User: I'm looking at a bacterial 4Fe-4S dicluster domain-containing protein and a nanobody modelled against it. The binder covers a surface made mostly of loops, with a charged patch at one end, an oily stretch at the other, and parts of some helices and a strand between them. Here are the starting sequences.
Target: MSDVRYGMAIDAQTCVGCAACVIGCKTENDTAPDYSRDWIYTLLEGEYPNIRMAIRSERCNHCRDAPCVTVCPTGSSHYGPGGSVQVNPDKCSGCKACITACPYDARHIDPRSGVADKCTFCMHRLESGIPTTSCQEICPTQSIYFGDLNDPNSQISRVLATREAHVLKPDAGTTPKHFYLR
Starting binder: DVQLVESGGGLVQPGGSLRLSCAYSGSFTRVWDSDWYRQAPGKERELVAGIETGYKSKADSTNYADSVKGRFTISRDSAKNTVYLQMNSLKPEDTAVYYCNALILKPEYVRFYWGQGTQVTVSS

In silico complex, binder last:
Amino acid sequence: MSDVRYGMAIDAQTCVGCAACVIGCKTENDTAPDYSRDWIYTLLEGEYPNIRMAIRSERCNHCRDAPCVTVCPTGSSHYGPGGSVQVNPDKCSGCKACITACPYDARHIDPRSGVADKCTFCMHRLESGIPTTSCQEICPTQSIYFGDLNDPNSQISRVLATREAHVLKPDAGTTPKHFYLR
Amino acid sequence: DVQLVESGGGLVQPGGSLRLSCAYSGSFTRVWDSDWYRQAPGKERELVAGIETGYKSKADSTNYADSVKGRFTISRDSAKNTVYLQMNSLKPEDTAVYYCNALILKPEYVRFYWGQGTQVTVSS
């Protein structure tokens, strides 16, 4: 439906950094052994004695103003359903321009195929009528929300209406559709 | 903080026209999405029309619910921080409370903001 806008939000208050989402994504999407479409980011913030650990599950942000799409010479990197960012492997030349352009380091070349690989919002599940991503389903603390930002009754829309969120690198001009709830 | 205020609702006969306005006030960095929703009695709130604002030189992108395509036009005036919904050829089925909504970036966070709603009634 042309008015769907997919987005994802991670609850940074409930995420425990267990990496179940990484394992789930690798199993669901058969990612190359040494590569991942998602990962756990950990950073110590602050100064003693006020040190905190920032923990978040990260992946492609499916940017609305995606530099990976802009730089792609073949149209392999393109906007797909719900404004998601997708890779058409039949068109990918393996040139790595998209990897250089992404400020989130969210994609890699799959060494088995020679083409770019990244999170797809599990679009194969959506096309099969399954409205959830593998990372969302496997998360033991239910910290991952995926859904239609145009549906005010979706869980992602509800949390974005009631809680403050941030995006990674808001000054990069990418307009990410991946959010982190405070 | 950011507030969204709708205006322009009212009573109109079938076939008539109304223009709704949604004015944004407060301090923010950028409006990412500006949308109009509606909710008829006993029904769930539904998207009517939306604008994804273009970054820098990119043009805005608009979308519409199938039930209003060709009759409603969404537009914005960035200088006035206002989004409009021009509603033509109104039908009794368009009777609802209309809400504006925006996904708004502030320096420290992003979230959806909702207006309070404005009633549109189409009856003879």
């Amino acid at each position: 439906m042309s008015d769907v806008r997919y987005g994802m939000a991670i609850d940074a208050q409930t995420c425990v950094g267990c990496a179940a989402c990484v394992i789930g994504c690798k199993t669901e999407n058969d990612t190359a052994p040494d590569y991942s479409r998602d990962w756990i980011y950990t950073l110590l913030e602050g100064e003693y004695p006020n040190i905190r650990m920032a923990i978040r599950s990260e992946r492609c942000n499916h940017c609305r103003d995606a530099p990976c799409v802009t730089v792609c010479p073949t149209g392999s990197s393109h906007y797909g359903p719900g404004g998601s960012v997708q890779v058409n492997p039949d068109k990918c030349s393996g040139c790595k321009a998209c990897i250089t352009a992404c400020p989130y380091d969210a994609r890699h070349i799959d060494p088995r195929s020679g083409v770019a690989d990244k999170c797809t919002f599990c679009m194969h599940r959506l096309e099969s009528g399954i409205p959830t991503t593998s990372c969302q389903e496997i998360c033991p603390t239910q910290s991952i929300y995926f859904g239609d930002l145009n549906d005010p009754n979706s869980q992602i829309s509800r949390v974005l209406a009631t809680r403050e969120a941030h995006v990674l690198k808001p000054d990069a001009g990418t307009t990410p559709k991946h959010f982190y709830l405070r | 903080d950011v507030q969204l205020v709708e205006s322009g609702g009212g009573l109109v006969q079938p076939g008539g026209s109304l223009r709704l306005s949604c004015a944004y006030s407060g301090s923010f960095t950028r409006v990412w999405d500006s949308d109009w929703y509606r909710q008829a009695p006993g029904k769930e709130r539904e998207l009517v029309a939306g604008i994804e604002t273009g970054y820098k030189s990119k043009a805005d992108s608009t979308n519409y619910a199938d039930s209003v395509k060709g009759r409603f036009t969404i537009s914005r005036d960035s200088a006035k921080n206002t989004v409009y919904l021009q509603m033509n050829s109104l039908k009794p089925e368009d009777t609802a409370v209309y809400y504006c909504n925006a996904l708004i970036l502030k320096p420290e966070y992003v979230r959806f903001y909702w207006g309070q709603g404005t009633q549109v009634t189409v009856s003879s």
What does each part of the binder do there?

Model: Numbering simply runs along each chain as shown, so it won't match standard antibody schemes. The charged patch is the target's R5, R64 and D65, which face the binder's CDR1 and CDR2: D33 and D35 pair with R5, and K58 pairs with D65. CDR3 runs along the target's 160s, with V110 and F112 forming backbone hydrogen bonds to A165 and L160. L105 rests on the target's P170, and W32 sits among V167, T175, P176 and F179. Framework residues such as Y37 and W114 meet the target's P152. Everything here, structures and binding effects alike, is computed; nothing has been measured.

User: Trial 1 is F112L, in CDR3. What happens to affinity for the target?

Model: Predicted affinity holds steady, so the parent stays as it is. F112 packs on the target's L149, S157, L160 and A161. L112 gives up L149 but keeps the other three, along with the backbone hydrogen bond to L160. Leucine is smaller but still hydrophobic, which probably explains why so little changes.

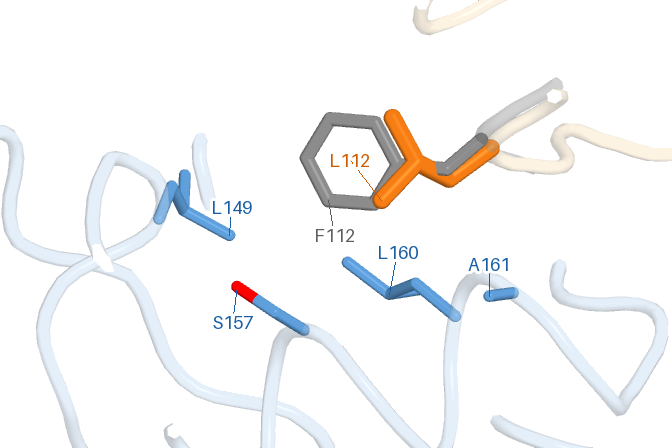
F112L in close-up, with the old side chain in gray, the new one in orange and the target's L149, S157, L160 and A161 in blue. Dashes in these pictures mark polar contacts in a single prediction; the text goes by what most predictions agree on, which may be fewer bonds.

User: Trial 2 is P107G, also in CDR3. Would it disrupt binding to the target?

Model: No, it is predicted to enhance binding, and P107G is carried into the new parent. P107 has no steady contact with the target, and G107 only grazes P170. The changes are next door: the binder's E108 gains a backbone hydrogen bond with the target's V167 and packs on P170, while Y109 packs on A165. E108 does lose a backbone hydrogen bond to R182. Glycine is smaller and more flexible than proline, so a plausible inference is that it lets its neighbours settle closer.

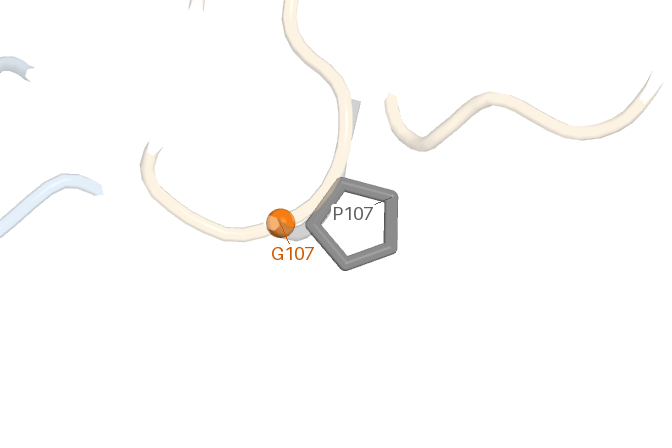
P107G in close-up, with no target residue near enough to be drawn.

User: Trial 3 is R30G, in CDR1. Choose one label: beneficial, detrimental or neutral.

Model: Neutral, by prediction, and the parent is unchanged. R30 sits near the target's R64, where like charges repel, but it also hydrogen-bonds to T175. G30 touches nothing steadily, so a drawback and a benefit go together, which may be why the result balances out. Other shifts are mixed too: the binder's L103 now packs on F179, while W32 loses its backbone hydrogen bond to R64.

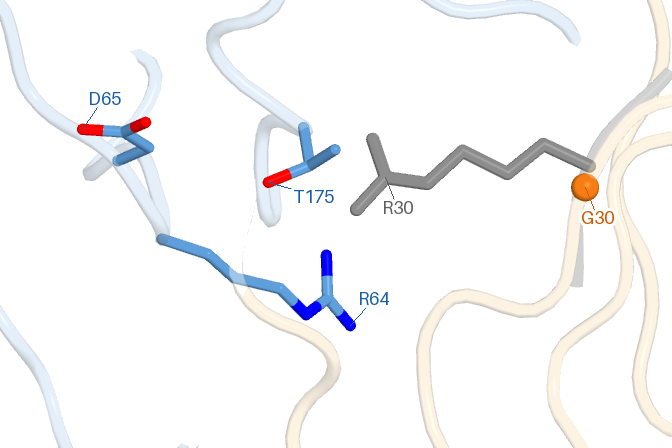
R30G in close-up, with the target's R64, D65 and T175.

User: Trial 4 combines Y55K in CDR2 with F112M in CDR3. What consequence does the pair have for binding?

Model: Binding is predicted to become weaker, and neither substitution is kept. Y55 packs on the target's G173. K55 still does, and adds a hydrogen bond to that residue's backbone and contact with D65. M112 keeps S157, L160, A161 and the backbone hydrogen bond to L160, but loses L149. On paper that is hardly a poorer interface, so the contacts don't explain the drop, and the trial can't say which substitution is responsible.

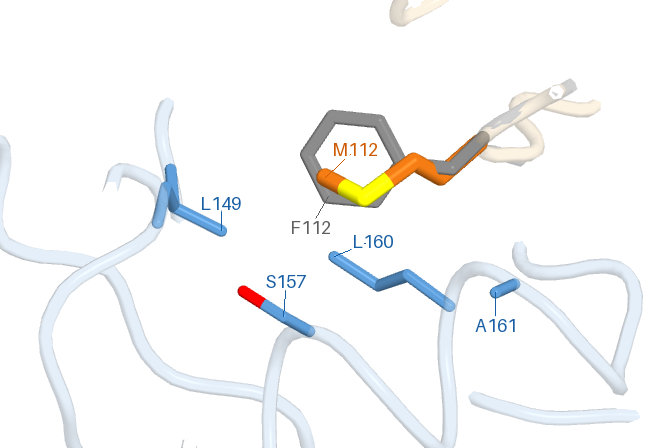
F112M in close-up, with the target's L149, S157, L160 and A161.

User: Trial 5 is Y55I on its own. What happens to affinity?

Model: Predicted affinity falls, and the parent keeps Y55. Instead of packing on the target's G173, I55 makes only slight contact with D65, G173 and T175. The likely reason is the loss of the broad aromatic ring, which isoleucine can't replace. The binder's K58 gains a hydrogen bond to the backbone of R64, but E108 loses its backbone hydrogen bond with V167.

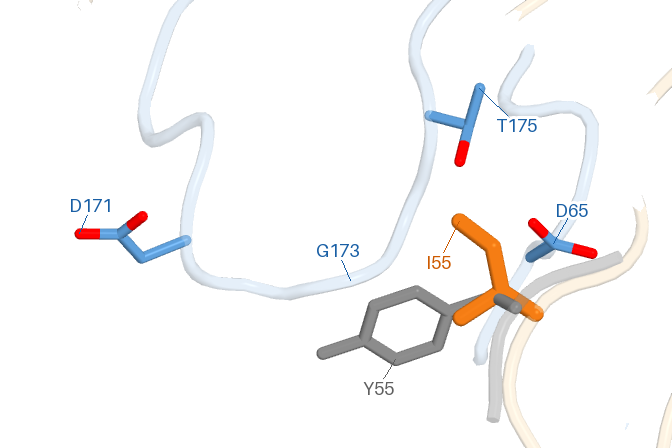
Y55I in close-up, with the target's D65, D171, G173 and T175.

User: Trial 6 is T53I, in CDR2. Would that disrupt binding?

Model: No, binding is predicted to improve, and T53I joins P107G in the parent. T53 only brushes the target's R64 in the previous parent, whereas I53 forms a hydrogen bond to R64 through its own backbone. That bond doesn't depend on a polar side chain, so losing threonine's hydroxyl probably costs little here. The binder's R30 also no longer sits close to R64, which should ease some repulsion.

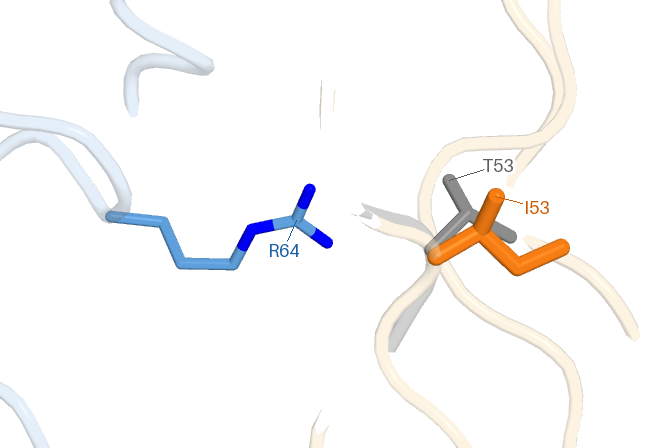
T53I in close-up, with the target's R64.

User: Trial 7 is K58Y, in CDR2. Beneficial, detrimental or neutral?

Model: Strongly detrimental, by prediction, so K58 stays. K58 forms a salt bridge with the target's D65. Y58 still packs on D65 and gains a hydrogen bond to T70, but it carries no positive charge. The inference is that neither new contact makes up for the lost charge pairing.

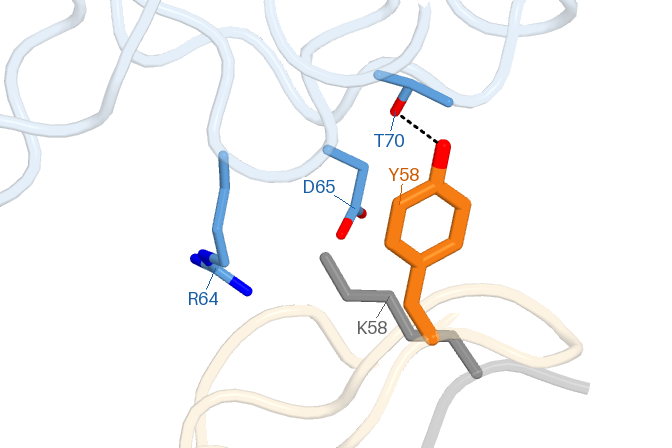
K58Y in close-up, with the target's R64, D65 and T70.

User: Trial 8 is D33E, in CDR1, which keeps the negative charge. What consequence does it have?

Model: Binding is predicted to become much weaker, and the parent keeps D33. D33 packs on the target's R5 and forms salt bridges with both R5 and R64. E33 keeps only the salt bridge with R5. Since the charge is the same, the extra length of glutamate is the likelier problem. There is also some shuffling in CDR3, where V110 swaps packing on V167 for packing on A165.

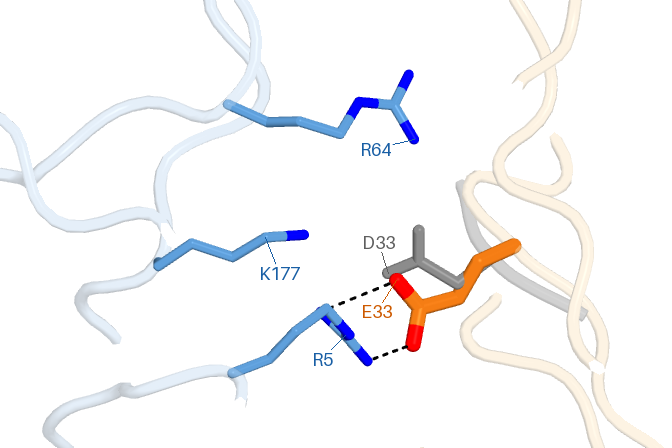
D33E in close-up, with the target's R5, R64 and K177.

User: Trial 9 is L105H, in CDR3. What happens to affinity?

Model: Predicted affinity falls sharply, and L105 stays. Both L105 and H105 pack on the target's P170, but histidine is more polar, and so probably a poorer match for that oily contact. The neighbouring E108 also loses its packing on H166 and P170 and its backbone hydrogen bond with V167.

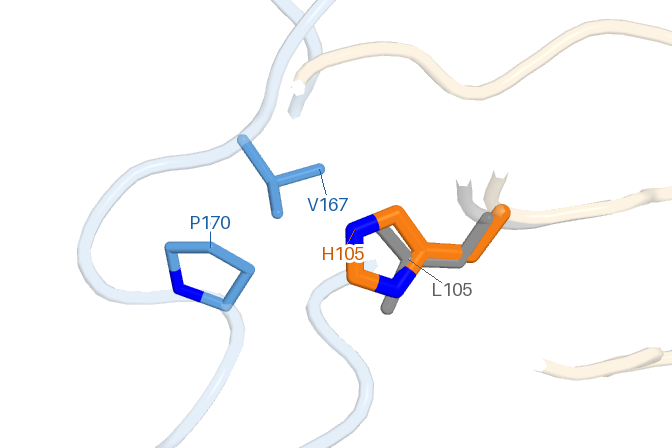
L105H in close-up, with the target's V167 and P170.

User: Trial 10 is L105I, which stays hydrophobic. Would it disrupt binding?

Model: Yes, the prediction is again a large loss, and the parent is unchanged. I105 touches the target's V167 and P170 only lightly, where L105 packs on P170. Leucine and isoleucine are equally large and similarly oily, so the side chain's shape seems to matter here. Nearby, the binder's Y109 loses its packing on E164 and A165.

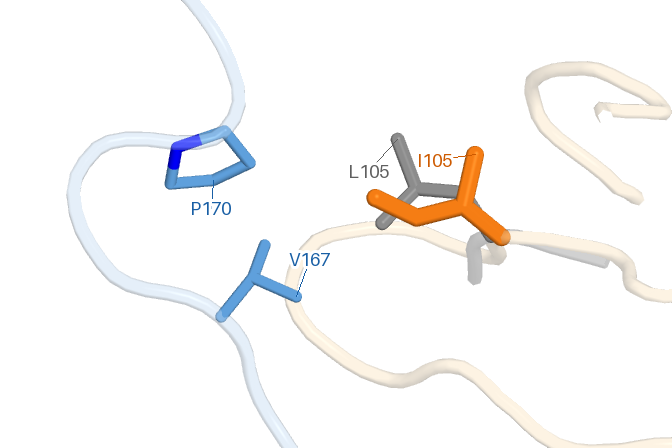
L105I in close-up, with the target's V167 and P170.

User: Trial 11 is Y109Q, in CDR3. One label, please.

Model: Detrimental, by prediction, so Y109 stays. Y109 packs across the target's E164, A165, H166 and R182. Q109 packs on E164 alone, though it also hydrogen-bonds to it. A smaller side chain with no ring probably can't cover the same area. The binder's E108 gains a salt bridge with R182, but that doesn't rescue the result.

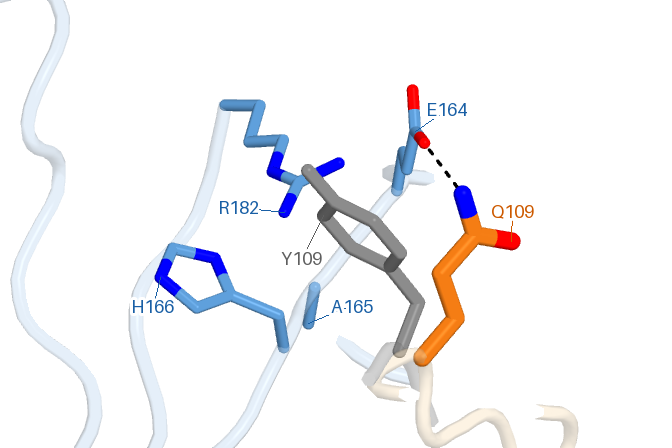
Y109Q in close-up, with the target's E164, A165, H166 and R182.

User: Trial 12 is G50V, in CDR2. What consequence does it have?

Model: None is predicted; binding is unchanged, and so is the parent. G50 has no steady contact with the target, and V50 adds only a light touch on R5 and N150. The site seems to tolerate the small added bulk without gaining much from it.

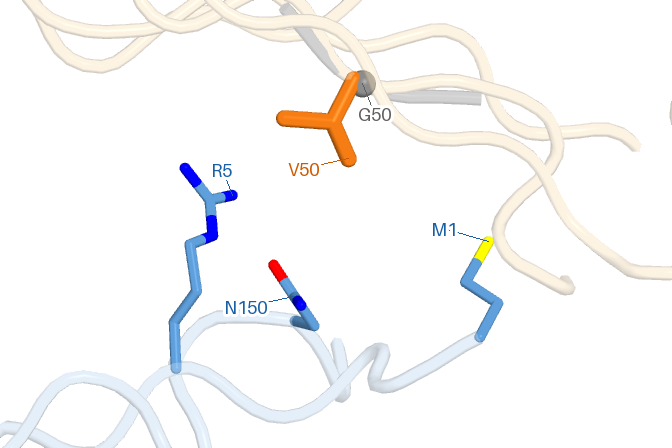
G50V in close-up, with the target's M1, R5 and N150.

User: Trial 13 is V110K, in the middle of CDR3. What happens to affinity?

Model: Predicted affinity falls sharply, and V110 stays. V110 packs on the target's V167 and F179 and shares a backbone hydrogen bond with A165. With K110, the model places the binder elsewhere on the target, where the lysine packs on W39 and Y41 and forms a salt bridge with E58. A long, charged side chain probably suits the original oily spot badly. Because the whole placement shifts, contacts can't be compared one for one.

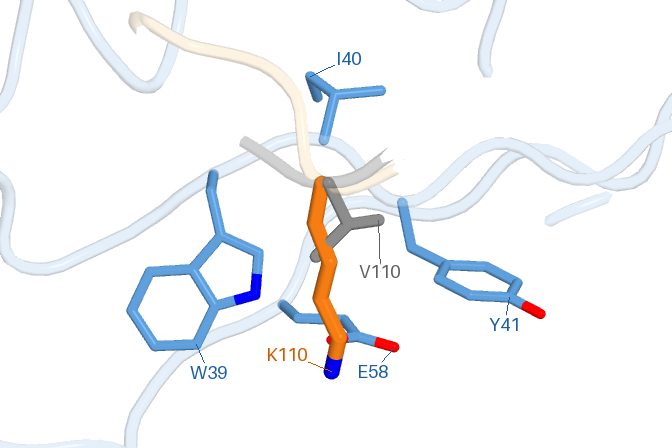
V110K in close-up, with the old binder laid onto the new pose and the target's W39, I40, Y41 and E58.

User: Trial 14 combines L103M and F112M, both in CDR3. Would the pair disrupt binding?

Model: No, the pair is predicted to enhance binding, and both substitutions enter the parent beside P107G and T53I. L103 only skims the target's F179, while M103 packs on it. M112 keeps its packing on L160 and the backbone hydrogen bond there, but gives up L149, S157 and A161. Methionine's flexible, hydrophobic side chain may suit F179, but the trial can't divide the credit. The binder's D33 also loses its salt bridge with R64.

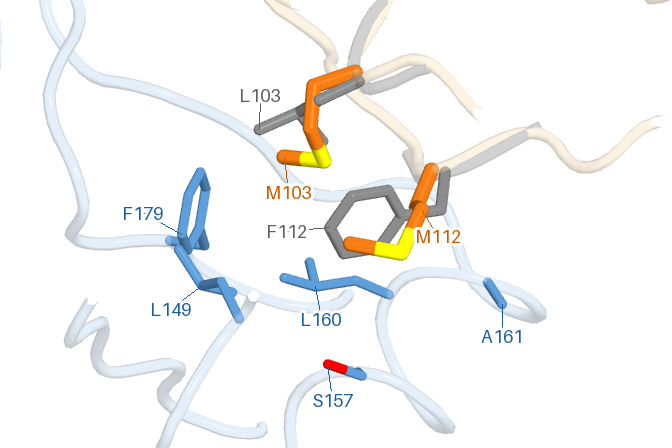
L103M and F112M in close-up, with the target's L149, S157, L160, A161 and F179.

User: Trial 15 puts K58Y into this newer parent. Beneficial, detrimental or neutral?

Model: Detrimental, by prediction, though the drop is less severe than in trial 7. K58 remains. The exchange is the same: the salt bridge with the target's D65 gives way to packing on D65 and a hydrogen bond to T70. The binder's D33 and E52 gain salt bridges with R64 and R5, yet the result is still worse, which again suggests that the positive charge at 58 matters.

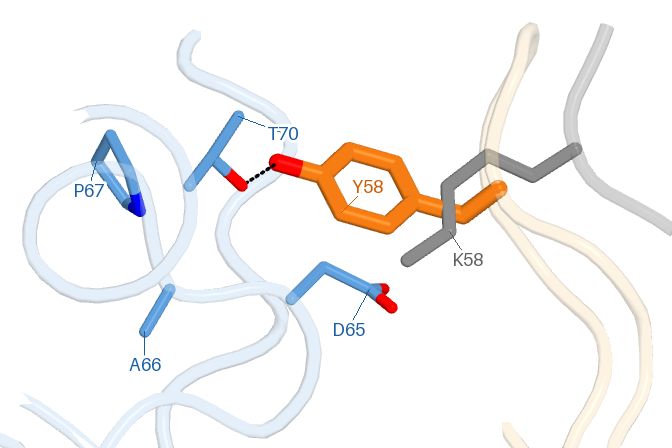
K58Y in close-up, with the target's D65, A66, P67 and T70.

User: Trial 16 is D33N, in CDR1. What consequence does it have?

Model: None is predicted; binding is unchanged, and the parent keeps D33. D33 forms a salt bridge with the target's R5, while N33 only lightly touches R5 and R64. Asparagine is neutral but nearly the same size as aspartate, so it probably fits the space. The binder's D35 also pairs with R5 in the parent, which may cushion the loss.

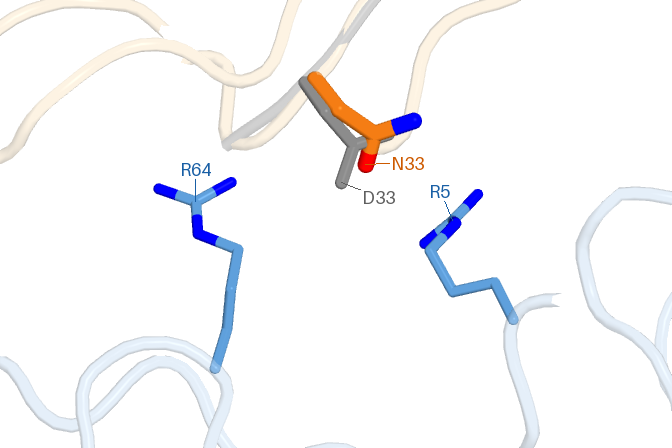
D33N in close-up, with the target's R5 and R64.

User: So which design comes out on top?

Model: The parent from trial 14, which carries T53I, L103M, P107G and F112M. It is predicted to bind far better than the starting design, and the model is confident about its interface.
Best design: DVQLVESGGGLVQPGGSLRLSCAYSGSFTRVWDSDWYRQAPGKERELVAGIEIGYKSKADSTNYADSVKGRFTISRDSAKNTVYLQMNSLKPEDTAVYYCNAMILKGEYVRMYWGQGTQVTVSS

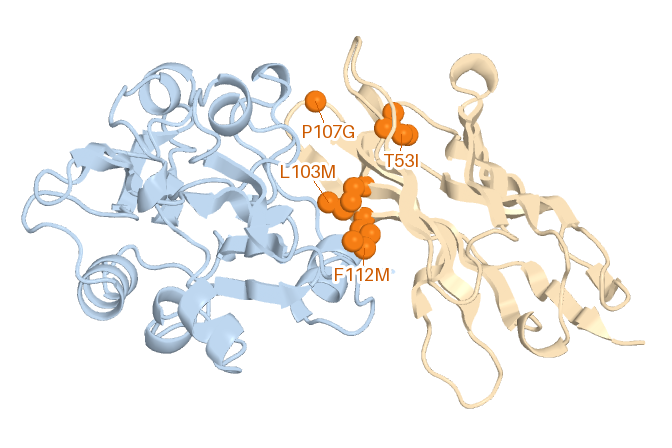
The whole final complex, with the target in pale blue, the binder in pale orange, and the side chains that differ from the start as orange spheres.

User: What does this target want from a binder?

Model: At the charged patch, the predictions favor a positive side chain at 58 to pair with the target's D65; tyrosine loses ground there in both parents. Position 33, facing R5 and R64, favors a compact side chain: aspartate and asparagine come out level in the later parent, while the longer glutamate does badly in an earlier one. Position 55 favors an aromatic ring over isoleucine beside G173; lysine there was tried only alongside F112M, so its own effect is unknown. Isoleucine is favored over threonine at 53, where the backbone contacts R64.

In CDR3, the predictions favor leucine at 105 against P170, with both histidine and isoleucine much worse. They favor tyrosine at 109, spread across E164 to H166 and R182, and a small hydrophobic residue at 110 near V167 and F179, where lysine is best avoided. Glycine is favored over proline at 107, apparently through its neighbours.

Position 112, beside L160, accepts phenylalanine or leucine about equally. Methionine there appears in one losing pair and one winning pair, so its own effect is unresolved, as is that of methionine at 103 against F179. Positions 30 and 50 look tolerant of the single changes tried. Overall, the predictions favor keeping the charge pairing at 58 and well-shaped oily contacts along CDR3, and avoiding swaps that trade either for a stray polar contact.